We started from a nanobody of 117 residues, modelled against an AIM24 family protein from Actinomycetes, or possibly one domain of it.

Target sequence: MDLNLRGQSVTRVCFDATLTFLTSEDYEVRVETDASIQVPGGDLVLFGPESPGAAAVQLVSLVHDAVASAEVGSAGDLLISFESGAELAVAPNSDYEAWGLVGPSGSRVVCMPGGEIARWSEQ

Starting nanobody: EVQLVESGGGLVQPGGSLTLSCAASGFTFSDYLMAWYRQAPGKKRELVAYIWTEDNTNYMKSVKGRFTISRDNAKNSVYLQMNSLRAEDTAVYYCAASSVKLEEPYWGQGTLVTVSS

Here is the predicted structure of the unmutated complex.
Amino acid sequence: MDLNLRGQSVTRVCFDATLTFLTSEDYEVRVETDASIQVPGGDLVLFGPESPGAAAVQLVSLVHDAVASAEVGSAGDLLISFESGAELAVAPNSDYEAWGLVGPSGSRVVCMPGGEIARWSEQ
Amino acid sequence: EVQLVESGGGLVQPGGSLTLSCAASGFTFSDYLMAWYRQAPGKKRELVAYIWTEDNTNYMKSVKGRFTISRDNAKNSVYLQMNSLRAEDTAVYYCAASSVKLEEPYWGQGTLVTVSS
């Protein structure tokens, strides 16, 4: 499943109850479970939903980077590749939602517990 | 004491296959993301593949479709099945274990893979 975010850039990275990325077209990506980030030339770094932990520098480096692809795998995993060569990956969680995408018009895509993808418009 | 011990490296001809293994001890294996890295002479270490669960894997582009990472939590082991090997796959392969609680991965000592005719 293609999330159609190609060409959008990350405009904000937020750390609060969850990790959230905002894009140049006002999409919001929420990361709600443990995830990984790898920047070019670097090692894979893990972070949790409540804190960037050791990934803080890598996650901040995504600001102004452009999305090269954003895809959902058959297991419900999220993979976002950036034009810099950085990659962000989020695995499904068996107990709760792993990630979500909210569009500017209120459309939503959610990785449900167990990896099933739910899609809807709140309007 | 945490240990990661790689094995299965060796000399193989182009187009051949090898299986790397990594035996882990000293931590709760099932709680960790397991990864294989490699480092060729004169190059920086690069991520090859990683696995959260049996159904959640990721691979670098040049090995996708040729390499398969797997794990056996009952044996505290992670594996890398390498098929259709090429000369550019020649490197020391390292096993790594990561979690959100670690500032740095645990690393193994490495196993050498040489692909040449």

Residues are numbered sequentially along each chain, without an antibody numbering scheme. The nanobody sat over two target leucines, L44 and L46. Its L33, in CDR1, touched both, and its Y50, in CDR2, lay against target L44 while hydrogen bonding to target S36. Binder W52, S98 and V100 gathered around target L46, and binder N56 reached target A91.

The framework took part as well. Binder R45 formed a salt bridge with target D43, binder Y37 leaned on that aspartate and hydrogen bonded to the backbone of target L44, and binder L47 covered target Q38 and L44.

Nobody measured binding, so every structure and outcome here is a computed prediction. Each candidate carried one edit and was compared with the parent sequence, meaning the best design up to that point.

## Candidate 1: S98->H

Histidine replaced a small CDR3 serine that rested against target L46. This candidate was predicted to bind better and became the parent sequence. H98 touched both target L44 and L46 and hydrogen bonded to the backbone of L44. Its ring probably suited the spot by offering a flat face to the leucines along with polar nitrogens.

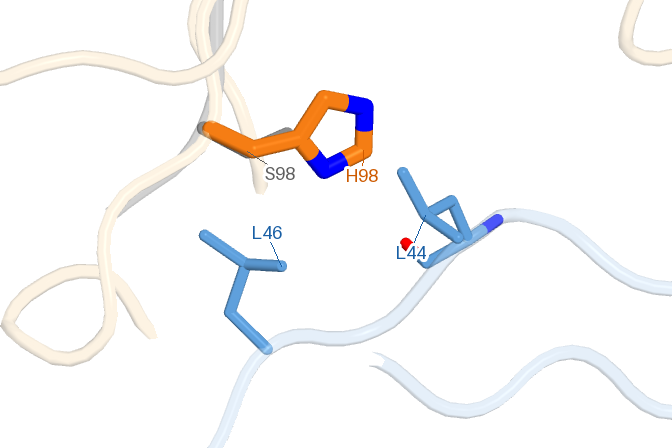
S98->H, with the old side chain in gray, the new one in orange, and target L44 and L46 in blue. Each close-up shows one of several predicted models, with close polar atoms joined by dashes; some don't hold up in repeat predictions, and the text doesn't count them.

## Candidate 2: E103->P

Further along CDR3, a glutamate with no consistent target contact became proline. Predicted binding was essentially unchanged, and the edit was not kept. Proline made no lasting contact either, which suggests that the interface depended little on this side chain.

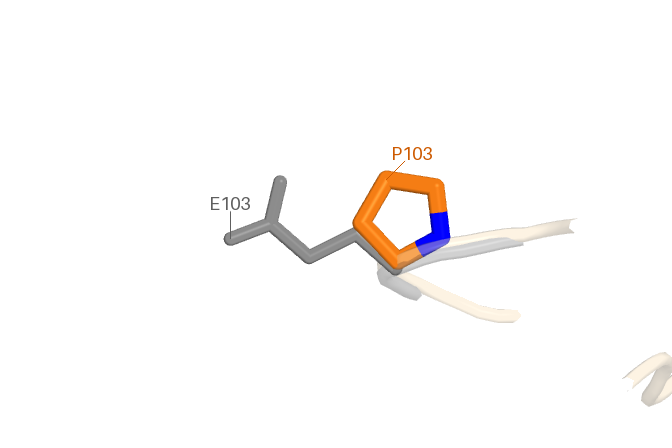
E103->P, with no target residue near enough to be drawn.

## Candidate 3: W52->F

In CDR2, the tryptophan lying against target D34 and L46 was exchanged for a smaller aromatic, phenylalanine. The modelled interaction got weaker, so tryptophan stayed. F52 touched target P92 and N93 instead. Keeping an aromatic ring was apparently not enough to keep the original contacts.

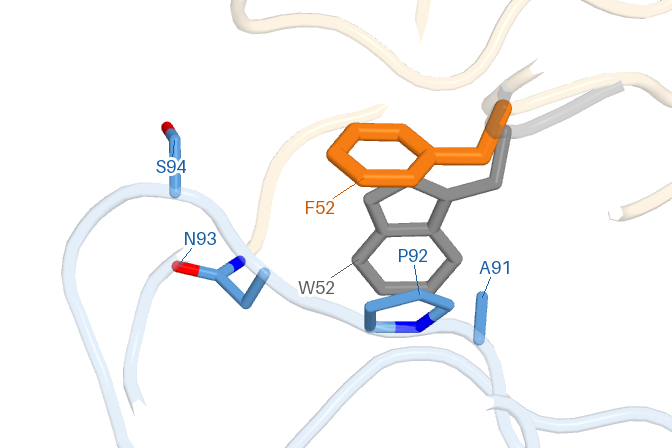
W52->F beside target A91, P92, N93 and S94.

## Candidate 4: L33->F

Here phenylalanine took the place of the CDR1 leucine that spanned target L44 and L46. The result was a predicted loss, and the edit was dropped. F33 still reached target L46 but traded L44 for D34. The larger, rigid ring may have fitted poorly over the leucine pair.

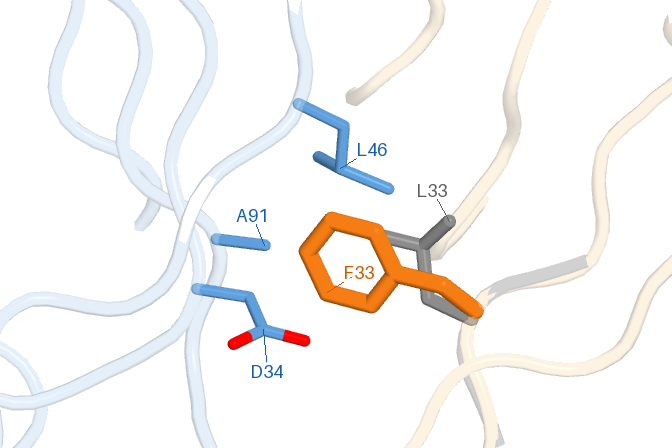
L33->F with target D34, L46 and A91.

## Candidate 5: V100->A

The CDR3 valine that touched target D34, L46 and F47 was trimmed to alanine. This was predicted to weaken binding, and valine was retained. A100 made a hydrogen bond to target D34 through its own backbone, but the packing was gone. Binder D31 also came close to target D95. Lost nonpolar contact and repulsion between those aspartates could both have contributed.

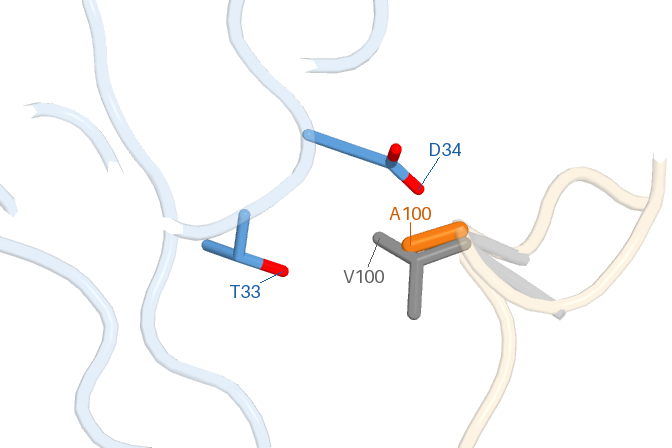
V100->A near target T33 and D34.

## Candidate 6: S99->M

Next door, a serine that only grazed target L46 became methionine. Predicted binding stayed about the same, and the parent sequence stood. M99 merely brushed target D34, so the longer side chain seemed to find little surface to bury itself against.

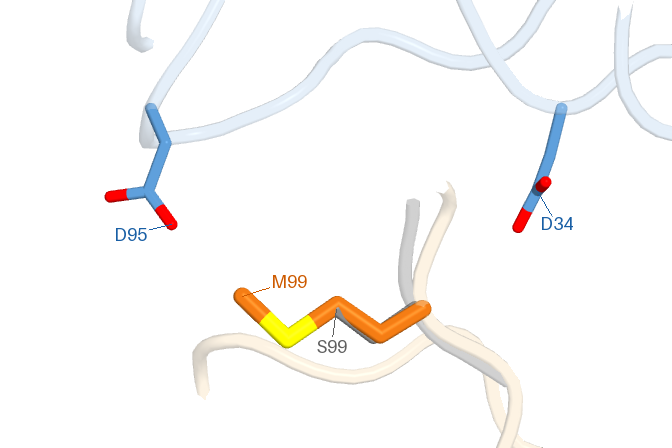
S99->M with target D34 and D95.

## Candidate 7: H98->L

Leucine replaced the histidine that contacted target L44 and L46 and hydrogen bonded to the L44 backbone. The candidate was predicted to bind worse and was set aside. L98 touched only target L46, and the nanobody shifted. Binder W52 gained a hydrogen bond to target S36, and binder T53 met target A75 and hydrogen bonded to D77, but binder L33 lost target L46. The new contacts apparently did not make up for a looser hold on the leucines.

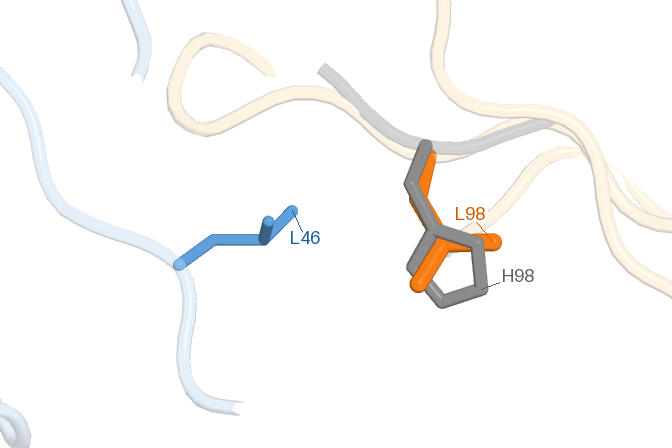
H98->L next to target L46.

## Candidate 8: H98->I

The same histidine, with its backbone hydrogen bond and its contacts on both target leucines, was changed to isoleucine. Predicted binding was sharply reduced, and histidine stayed. The nanobody could not be placed reliably, leaving no new contacts to interpret. Possibly a nonpolar side chain that branches close to the backbone was a poor substitute for a flat, polar ring.

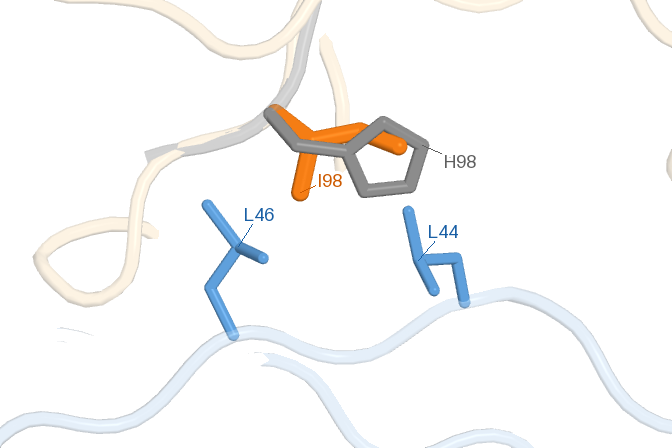
H98->I with target L44 and L46.

## Candidate 9: W52->N

Back in CDR2, asparagine replaced the tryptophan that covered target D34 and L46. This brought a large predicted loss and was not carried forward. No dependable arrangement of the complex emerged. One guess is that asparagine was too short to reach the surface available to longer side chains.

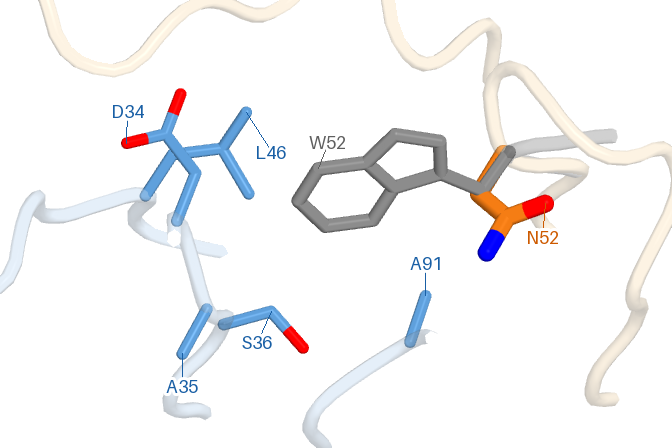
W52->N among target D34, A35, S36, L46 and A91.

## Candidate 10: Y50->T

Binder Y50, which lay against target L44 in the parent sequence, became threonine. The modelled interaction got much weaker, and the edit was discarded. The prediction gave no trustworthy placement. Threonine keeps a hydroxyl group, but it presumably lacked the reach and broad surface of the tyrosine ring.

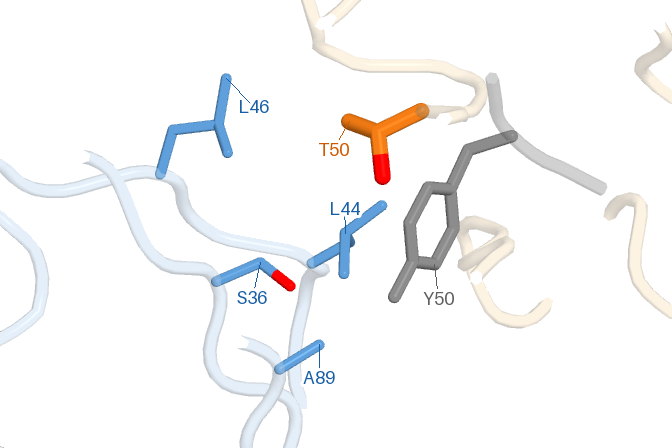
Y50->T with target S36, L44, L46 and A89.

## Candidate 11: Y50->L

Leucine was then tried in place of that tyrosine on target L44. It too was predicted to bind far worse, again without a reliable placement, so tyrosine remained. Since neither a small polar residue nor an aliphatic one could stand in, the position probably depended on tyrosine's shape, perhaps together with its far-reaching hydroxyl.

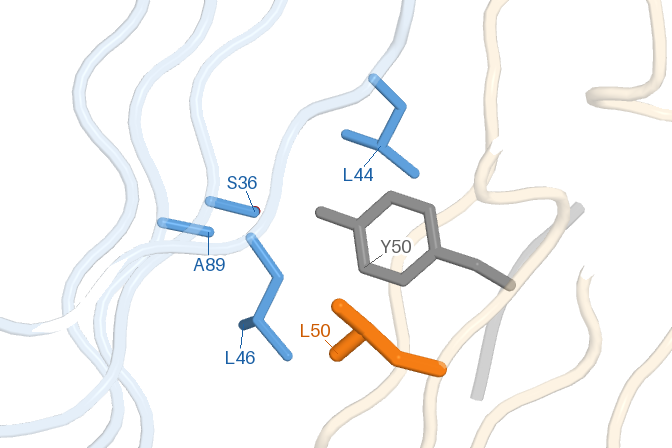
Y50->L beside target S36, L44, L46 and A89.

## Candidate 12: H98->E

Glutamate brought a negative charge to the spot where histidine met target L44, its backbone and L46. Predicted binding was reduced, and the parent sequence was kept. E98 only skimmed target L46, and as the nanobody shifted, its L33 lost target L46 and its L47 lost target L44. Binder T53 reached target A75, while binder D31 hydrogen bonded to the backbone of target S94 but approached the like charge of D95. A carboxylate was probably costly to bury beside the leucines, and it cannot normally donate a hydrogen bond.

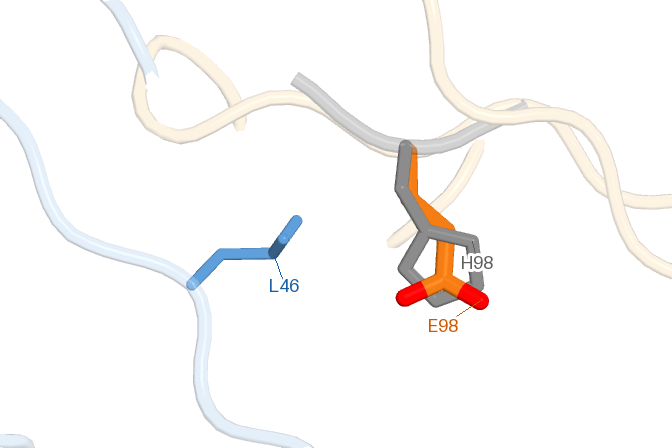
H98->E near target L46.

## Candidate 13: N56->V

In the parent sequence, this CDR2 asparagine made only glancing contact with target D77, A91 and P92. Changing it to valine was predicted to strengthen binding greatly, and the candidate became the new parent sequence, carrying H98 and V56. The valine settled against target D77. A compact nonpolar group may have fitted this edge more snugly than an amide that favors water, although the contact alone hardly explains so large an effect.

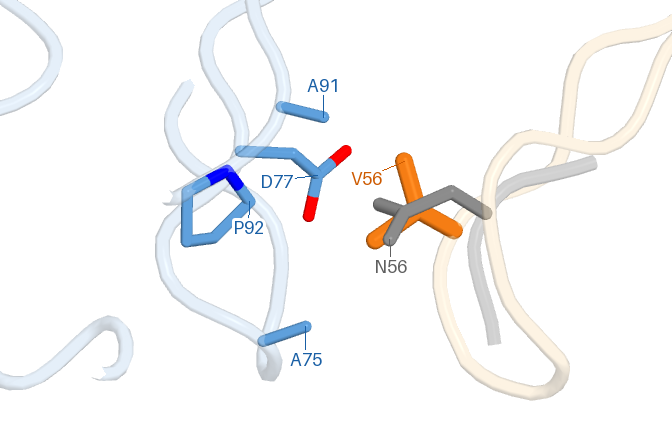
N56->V with target A75, D77, A91 and P92.

## Candidate 14: H98->L

Leucine was tried at position 98 again, now alongside V56. In this parent sequence, histidine touched target L44 and L46 without the backbone hydrogen bond. The edit was once more a predicted loss and was left behind. L98 kept contact with both leucines, but binder Y37 no longer leaned on target D43. Histidine's advantage therefore seemed to go beyond a hydrogen bond, perhaps to the way its shape seated the neighboring residues.

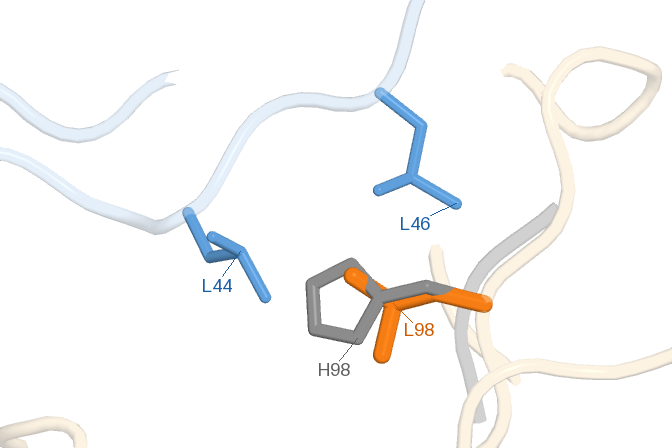
H98->L beside target L44 and L46.

## Candidate 15: W52->Q

Glutamine replaced the tryptophan, which now contacted target D34, A35, L46 and A91. Predicted binding was about level, so the parent sequence kept W52. Q52 held on to target A91 and hydrogen bonded to the backbone of P92.

The nanobody also shifted. Its L47 gained target V45, its L33 lost target L44, and its Y37 lost both target D43 and the bond to the L44 backbone. Binder D31 and E46 approached the like charges of target D95 and D43, respectively. Glutamine's reach and new hydrogen bond may have compensated, but the contacts do not fully explain the even result. Phenylalanine and asparagine had been tried without V56, so the comparison with them was imperfect.

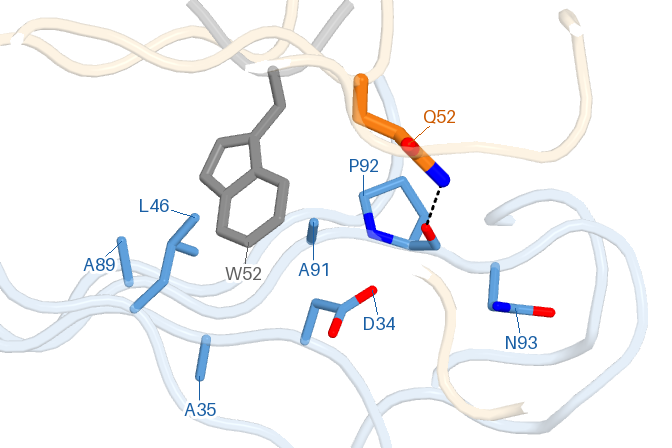
W52->Q among target D34, A35, L46, A91 and P92.

## Candidate 16: L33->W

The CDR1 leucine bridging target L44 and L46 became tryptophan. This was predicted to weaken binding severely, and it was not kept. W33 touched target D34, L46 and A91, with the nanobody sitting in a different orientation. As with phenylalanine, contact with target L44 disappeared, suggesting that the original arrangement had too little room for a bulky ring.

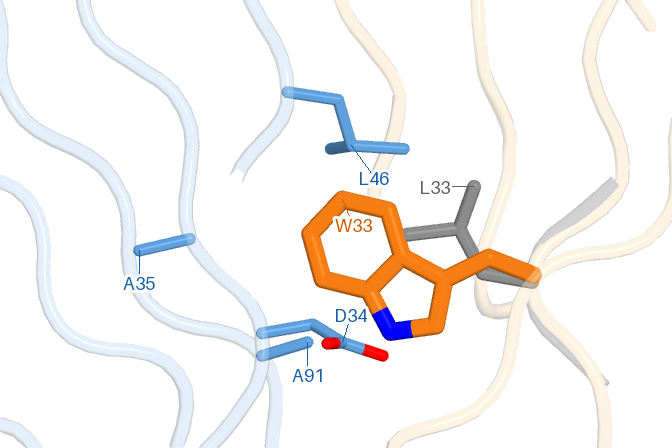
L33->W with target D34, A35, L46 and A91.

## Candidate 17: L33->V

That same leucine, resting on target L44 and L46, was shortened to valine. Predicted binding was improved, and the edit joined the parent sequence. V33 itself touched only target L46, but binder Y50 now pressed against target S36, and binder H98 regained its hydrogen bond to the backbone of target L44. A smaller side chain probably let its neighbors settle closer, which would also fit the predicted losses with phenylalanine and tryptophan.

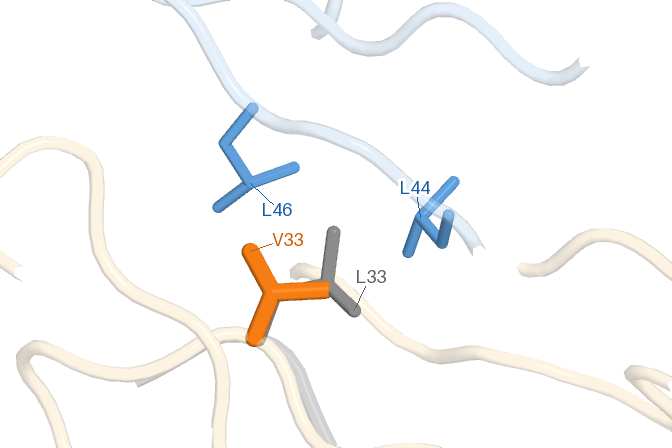
L33->V beside target L44 and L46.

## What the predictions favored

The best design of the series combined S98->H, N56->V and L33->V. It was predicted to bind far better than the starting nanobody, and its interface was modelled with confidence.

Final nanobody: EVQLVESGGGLVQPGGSLTLSCAASGFTFSDYVMAWYRQAPGKKRELVAYIWTEDVTNYMKSVKGRFTISRDNAKNSVYLQMNSLRAEDTAVYYCAAHSVKLEEPYWGQGTLVTVSS

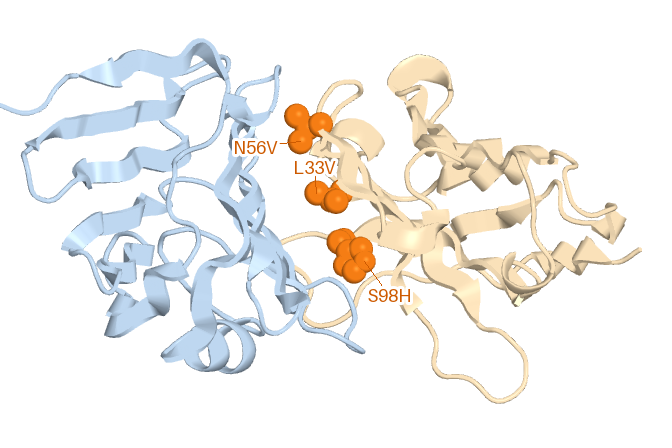
The whole final complex, with the target in pale blue, the binder in pale orange, and the side chains changed by L33->V, N56->V and S98->H as orange spheres.

So what did this target want from a binder? The predictions favored a close, uncrowded fit around target L44 and L46. On the binder, that meant a small branched residue at 33, histidine at 98 to pack and reach the target backbone, tyrosine at 50 against target S36 and L44, and valine at 100 against target D34, L46 and F47. Valine was strongly preferred to asparagine at 56, where it finally touched target D77 and A91. Tryptophan at 52 covered a broad patch, although glutamine did about as well alongside V56.

The framework supplied further contacts that no edit tested: binder R45 paired with target D43, binder Y37 and K44 hydrogen bonded to the target backbone at L44 and G41, and binder L47 lay over target Q38 and L44. The edits at binder positions 99 and 103 made little difference.

The predictions argued against aromatic bulk at binder position 33, aliphatic or acidic replacements at 98, smaller side chains at 50 and 100, and phenylalanine or asparagine at 52. Even beside the target's leucines, they favored a side chain of suitable size and shape over one that was simply more hydrophobic.